Biochemist: An arginine sits between an isoleucine and a phenylalanine on one helix of our target, a charged side chain with oily neighbours. What are the two proteins?

Structural biologist: The target is the transcriptional repressor NrdR from Actinomycetes, and the binder is a 71-residue minibinder. Every structure and effect we discuss is a prediction, with no binding measurements behind it.

Biochemist: The target sequence is: MRCLFCRSDDTKVIDSRTSEDGISIRRRRECQLCKRRFSTLETASLTVIKRNGTSEPFRREKVVTGVHKACQGRPVTKADLAVLAQRVEESLRASGNSQVDSNDIGLAILPELLRLDQVAYIRFASVYQDFDSLEDFSRAVERLKNQ

The starting binder, our initial lead, is: DEEDEEIEEAILGEGFIDELSKLAKEMKSIKKRAKRSGGEEGKKLLKELKKLKRKMYRFLKVARRMFKDPL

Predicted starting complex, target first:
């Protein structure tokens, strides 16, 4: 990795520690040219491909804000949504893909949202499921009534 | 639109799932009957099914607008 200070490519890892969640590695590096030290965090890549074709890193906070409106008037707390966003991230990373689109994220949100609130679930599903046929939407509603 | 406002109130209301379930069951029932019927009865049932489909599509359109994709 290139030194942050002098841009030399000659840097050494002098310490590595796995994070408490087991999915990140914190490293301490030393530049062999300027002898300055810096820390890096290594995580599996997860990027979101937006509908306009641009990309951005996955952020749990965007999941929370994305479902918040569907939860309007429902007994769903911010803590509930934080847990939901964590489970969504875990689900997306478990696929092994480094890139996802907004539809993949929406589909990952649905089962977690169903566990929290059936009304919020169906509100959100109206946006993210491709209901090209009313039969698909009707089946989703009937499953909620039958559990 | 006044119809859209009524649909928005329904979507936010506690009876939302019940209203959708009733509509879906009615569509399913009429679809089965239309398959078995011919002639004028079959045409009547298909016309009624089309009305129910438009109502369901209106709910979906309003819901999608209310819960626009922020992702």
């Amino acid at each position: 990795m290139r030194c942050l200070f002098c841009r030399s490519d000659d840097t050494k890892v002098i310490d590595s520690r796995t994070s408490e969640d087991g999915i990140s590695i914190r490293r301490r590096r030393e530049c062999q040219l300027c002898k300055r030290r810096f820390s890096t965090l290594e995580t599996a890549s997860l990027t979101v491909i937006k509908r306009n074709g641009t990309s951005e890193p996955f952020r749990r906070e965007k999941v929370v804000t994305g479902v918040h409106k569907a939860c309007q008037g429902r007994p769903v707390t911010k803590a509930d949504l934080a847990v939901l966003a964590q489970r969504v991230e875990e689900s997306l990373r478990a696929s092994g893909n480094s890139q996802v689109d907004s539809n993949d994220i929406g589909l990952a949100i649905l089962p977690e949202l169903l566990r929290l609130d059936q009304v919020a679930y169906i509100r959100f599903a109206s946006v993210y499921q491709d209901f090209d046929s009313l039969e698909d939407f009707s089946r989703a509603v009937e499953r909620l009534k039958n559990q | 639109d006044e119809e859209d406002e009524e649909i928005e109130e329904a979507i936010l209301g506690e009876g939302f799932i019940d209203e959708l379930s009733k509509l879906a069951k009615e569509m399913k029932s009429i679809k089965k009957r239309a398959k078995r019927s011919g002639g004028e009865e079959g045409k009547k049932l298909l016309k009624e099914l089309k009305k129910l489909k438009r109502k369901m599509y209106r709910f979906l359109k309003v819901a999608r607008r209310m819960f626009k994709d922020p992702l």

In the first trial, does the binder substitution L60V leave binding intact?

Structural biologist: Yes, predicted binding is essentially untouched. Valine shortens a hydrophobic side chain on the binder's third helix. Neither version settles into a reliable position on the target, so there are no contacts to compare. The starting design stays.

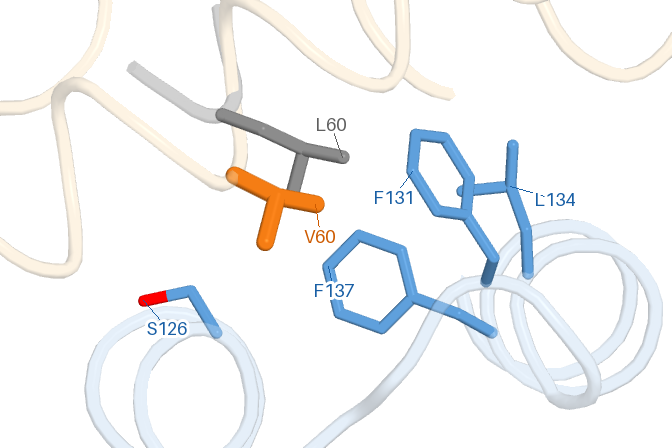
L60V near target S126, F131, L134 and F137, with the old side chain gray, the new one orange and target residues blue. Each close-up shows one of several predicted models, with close polar atoms joined by dashes; the discussion ignores those that don't recur across predictions.

Biochemist: How does the F67Q variant fare against the current lead?

Structural biologist: It fares worse in the prediction and is dropped. An aromatic ring on the third helix becomes a polar amide. Losing hydrophobic surface could be the cause, but the docking remains too uncertain to tell.

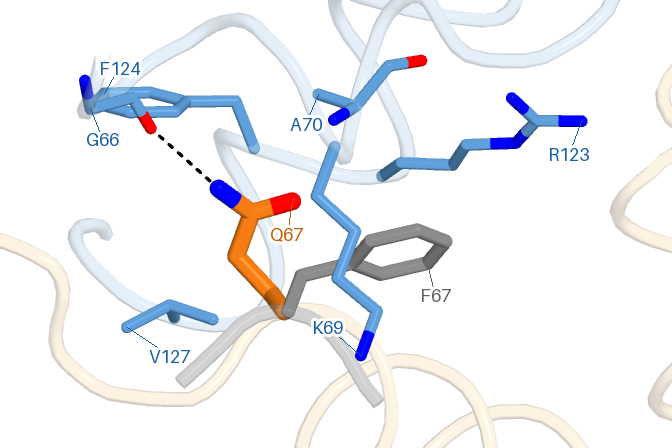
F67Q with target K69, A70, R123 and F124.

Biochemist: Briefly, I17L and binding?

Structural biologist: It improves predicted binding, and this variant becomes the current lead. The binder now has a credible position, with L17 on its second helix resting against target V119, L144 and K145. Leucine is the same size as isoleucine but branches farther from the backbone, which may suit both the helix and this hydrophobic patch.

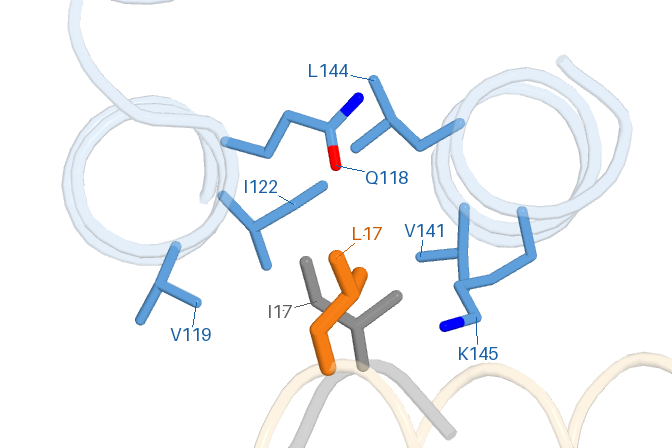
I17L with target V119, L144 and K145.

Biochemist: Does F67Y leave binding intact?

Structural biologist: Yes, the computed result is about the same, so it is not kept. Either ring lies against target K69, A70 and R123, and the added hydroxyl finds no partner in this model. Binder L60 also reaches target F131, with no evident benefit.

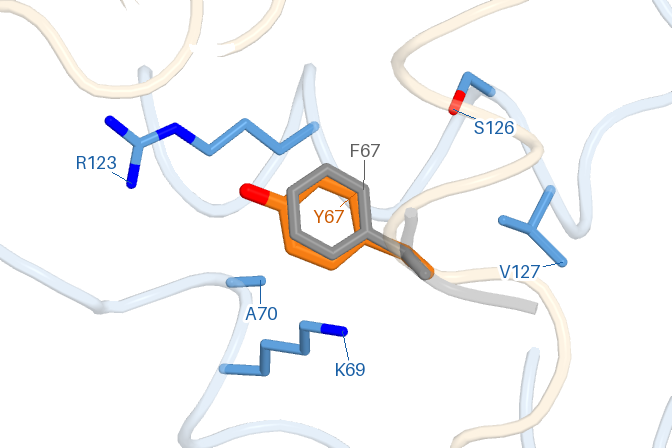
F67Y with target K69, A70 and R123.

Biochemist: How does K28R compare with the current lead?

Structural biologist: It fares about equally in the prediction, and the lead stands. Lysine and arginine at this second-helix position both form a salt bridge with target E142, so either positive charge seems to serve. Elsewhere, binder R64 gains a hydrogen bond to the backbone of target S126.

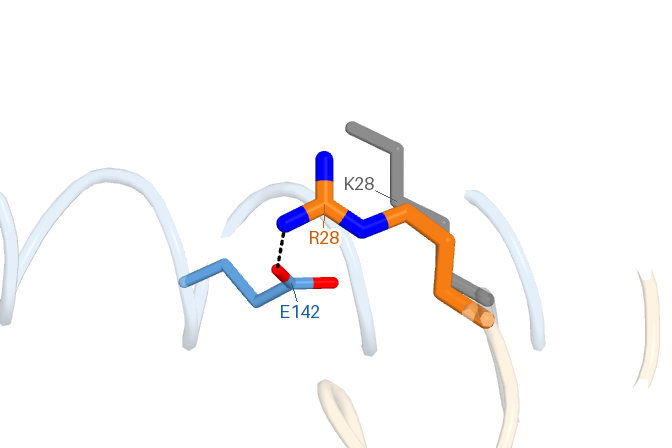
K28R with target E142.

Biochemist: What do A24R and A63Y together do to binding?

Structural biologist: They impair predicted binding and are discarded. In the lead, binder A24 on the second helix sits against target S138 and E142, while A63 on the third just grazes target S126. With both enlarged, the binder no longer docks convincingly. Crowding is plausible, but either substitution could be responsible.

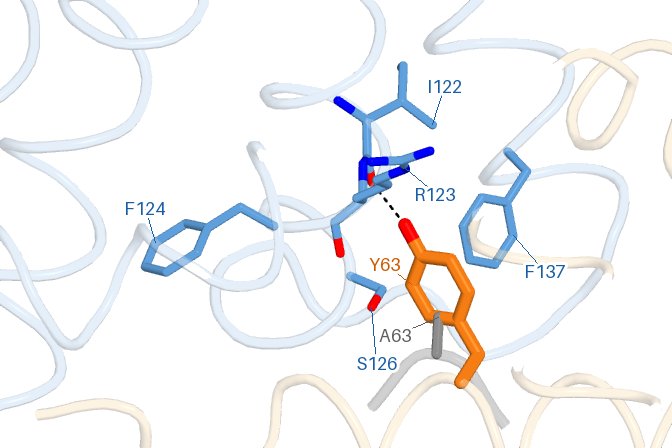
A63Y with target I122, R123, S126 and F137.

Biochemist: Does M27I leave binding intact?

Structural biologist: Yes, it is predicted to be essentially unchanged, and we keep the current lead. The methionine on the second helix only brushes target S138, and isoleucine makes no lasting contact, so the position looks peripheral. Binder R64 again finds the target S126 backbone, while binder A24 loses touch with target E142.

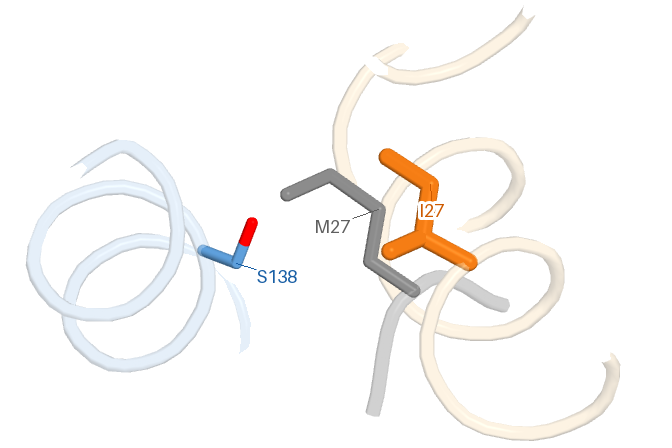
M27I with target S138.

Biochemist: How does a variant with A63L, F67Y and P70M fare?

Structural biologist: It fares far better in the prediction and becomes the current lead. Where alanine hardly reached target S126, L63 packs against both S126 and R123. Y67 keeps the ring's contacts and adds a hydrogen bond to R123. In the binder's terminal loop, proline touched target G66 and F124, and the longer methionine extends that to K69 and Y128.

Binder L71 also meets target F124 and the R64 backbone hydrogen bond appears, while binder L12 and F16 give up contacts with R123. Fuller hydrophobic packing probably explains the gain. F67Y alone changed little, but the credit cannot be divided among the three.

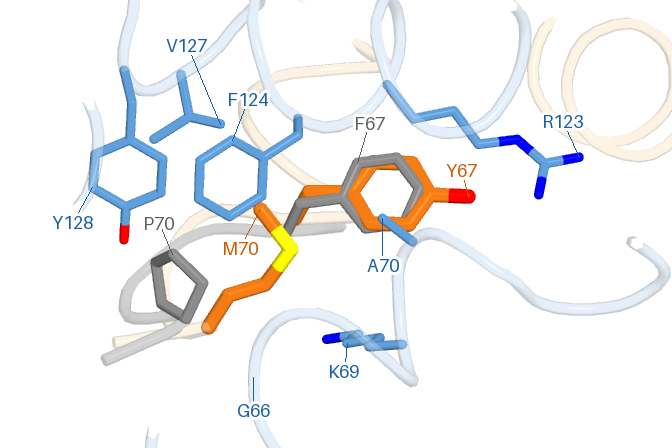
P70M and F67Y with target G66, K69, R123, F124 and Y128.

Biochemist: Briefly, S21D with M70K, and binding?

Structural biologist: Predicted binding is severely impaired, so neither is kept. On the second helix, aspartate touches target K145 just as serine did. K70, however, only skims target G66 and Y128 and loses methionine's packing on K69 and F124. A charge is probably unwelcome in that aromatic patch, though the two substitutions are not separated. Also lost are the binder K53 salt bridge to target E135, and the packing of binder R64 on V127 and L71 on F124.

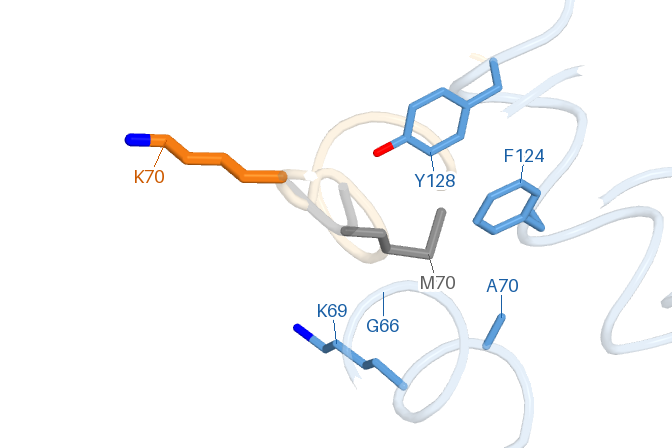
M70K with target G66, K69, F124 and Y128.

Biochemist: Do E14P and K28R together leave binding intact?

Structural biologist: Yes, and they are predicted to improve it, so both enter the current lead. R28 keeps the salt bridge to target E142, and binder K25 now rests against that glutamate too. Position 14, in the loop before the second helix, has no steady target contact as either residue. The contacts explain little here. Since K28R alone was neutral in an earlier lead, proline may help by stiffening the loop, but it is never tested alone.

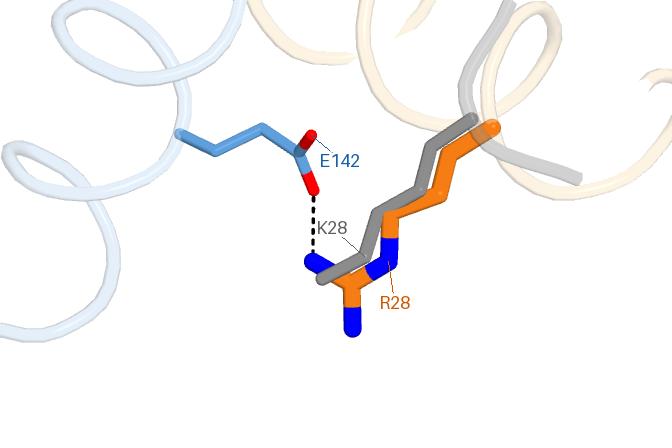
K28R with target E142.

Biochemist: How does K25R with M56N fare against the current lead?

Structural biologist: It fares far worse in the prediction, and both are dropped. R25 loses lysine's contact with target E142. On the third helix, M56 lay across target L134, F137 and S138, whereas asparagine reaches only L134, packing on it and hydrogen bonding to its backbone. That may be a poor exchange for hydrophobic coverage, although R25 could share the blame. Binder L17 gains target I122, but F16 loses V119, M70 loses Y128, and Y67 loses its hydrogen bond to R123.

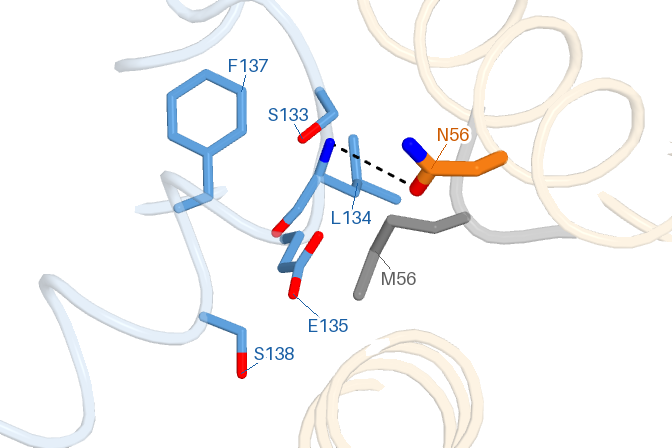
M56N with target L134, F137 and S138.

Biochemist: And the effect of K31E with R64Y?

Structural biologist: They badly impair predicted binding, and the lead stands. Binder K31 on the second helix formed a salt bridge with target E135, and glutamate puts like charges side by side. Binder R64 packed on target S126 and V127 and hydrogen bonded to the S126 backbone, while tyrosine keeps only V127. Either change could be costly. Binder F16, M56 and L60 also shed contacts, though L17 gains target L144.

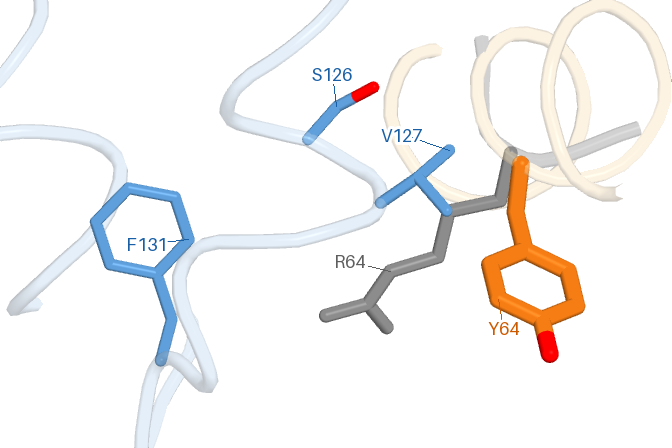
R64Y with target S126, V127 and F131.

Biochemist: Does L60I leave binding intact?

Structural biologist: No, it impairs predicted binding and is not kept. Leucine spans target S126 and F137, while isoleucine holds only F137, and binder M56 slips off target S138. Side-chain shape seems to matter in this docked arrangement. Valine, also branched near the backbone, was neutral, but in a design with no defined interface to lose.

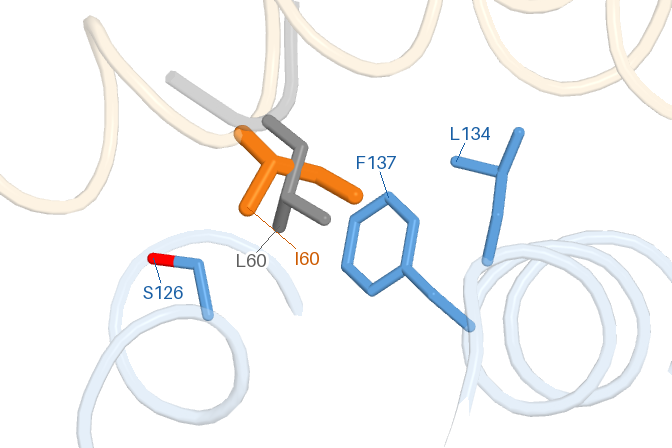
L60I with target S126, L134 and F137.

Biochemist: How does the M66Y variant fare?

Structural biologist: It fares far worse in the prediction, so methionine stays. This third-helix position had no steady target contact. Tyrosine gains packing and a backbone hydrogen bond with target K69, while binder M70 loses its contact with that lysine. The ring may disturb M70, but these contacts do not account for so large a drop.

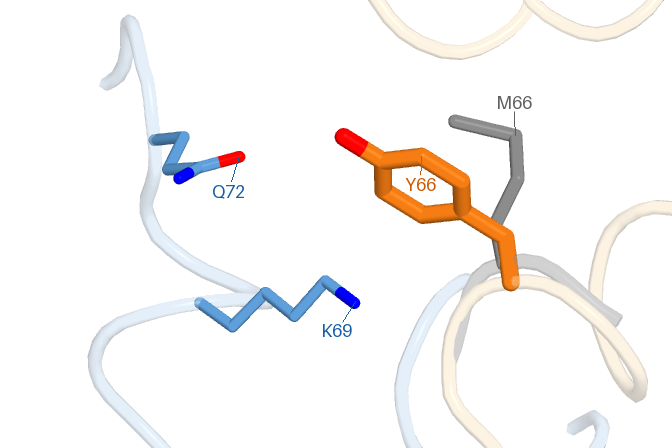
M66Y with target K69 and Q72.

Biochemist: Briefly, L12H and binding?

Structural biologist: It strongly impairs predicted binding and is discarded. Both residues, on the first helix, only graze target Q72 and R123. Binder M70 gains target V127, and L20 loses F137. The direct contacts offer no explanation, though the more polar histidine might unsettle the binder's own packing.

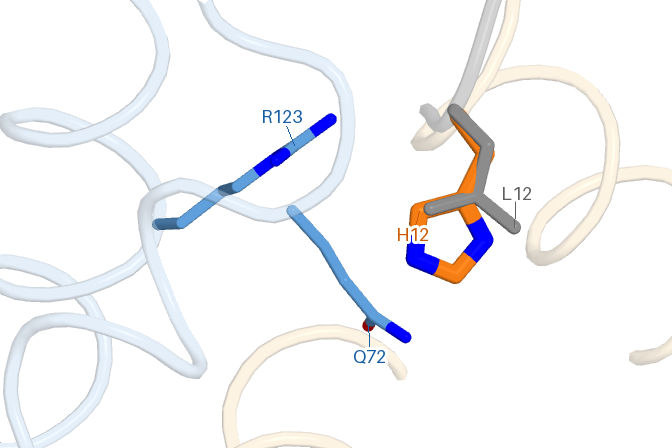
L12H with target Q72 and R123.

Biochemist: Do F16L, K61T and M66Y together leave binding intact?

Structural biologist: Yes, predicted binding is about the same, and the current lead remains. On the second helix, L16 covers target V119 and I122 as phenylalanine did. Position 61 on the third stays clear of the target, and Y66 makes the same contacts with K69 as before. Elsewhere, binder L12 gains a backbone hydrogen bond to target R123, L20 gains I122, and L17 trades V119 for L144, while K25 and M56 lose contacts. M70 keeps K69 this time. The cost of M66Y evidently depends on context, and either companion substitution could be offsetting it.

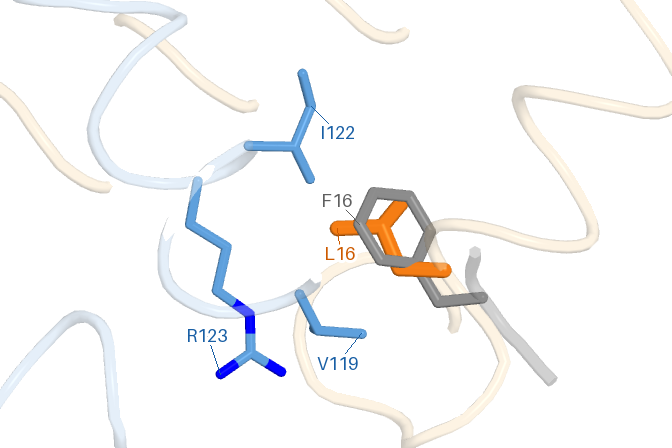
F16L with target V119, I122 and R123.

Biochemist: Which design is best overall?

Structural biologist: The one carrying E14P, I17L, K28R, A63L, F67Y and P70M. It is predicted to bind far better than the start, with a confidently modelled interface.

Its sequence is: DEEDEEIEEAILGPGFLDELSKLAKEMRSIKKRAKRSGGEEGKKLLKELKKLKRKMYRFLKVLRRMYKDML

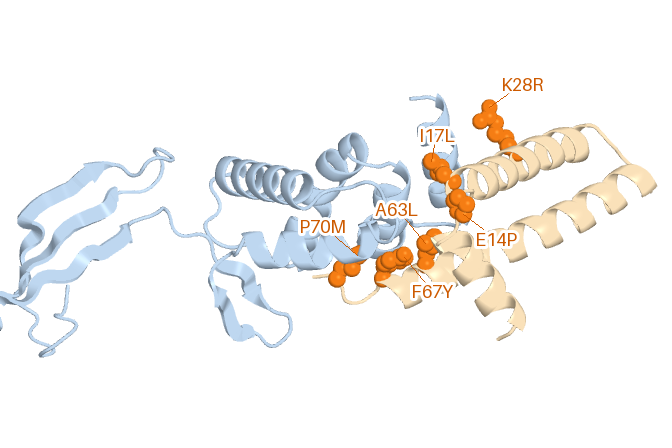
The whole final complex, with the target pale blue, the binder pale orange and side chains that differ from the start as orange spheres.

Biochemist: What does this target want from a binder?

Structural biologist: The predictions favor broad hydrophobic packing from two helices and a terminal loop. On the second helix, that means phenylalanine or perhaps leucine at 16 against target V119 and I122, leucine at 17 by V119 and K145, L20 on F137 and V141, and a small residue at 24. On the third, they favor M56 and L60 over target F137, with L63 and an aromatic ring at 67 around R123. Binder M70 and L71 then cover target F124 and Y128.

Polar contacts complete the modelled interface, with positive side chains at binder 28 and 31 facing target E142 and E135, binder D18 pairing with K145, and R64 reaching the S126 backbone.

The predictions argue against isoleucine at 60, histidine at 12, glutamine at 67 and tyrosine at 66 on its own. Less certainly, because these come in pairs, they disfavor polar or charged residues at 56 and 70, a negative charge at 31, tyrosine at 64, and enlarging 24 and 63 together to arginine and tyrosine.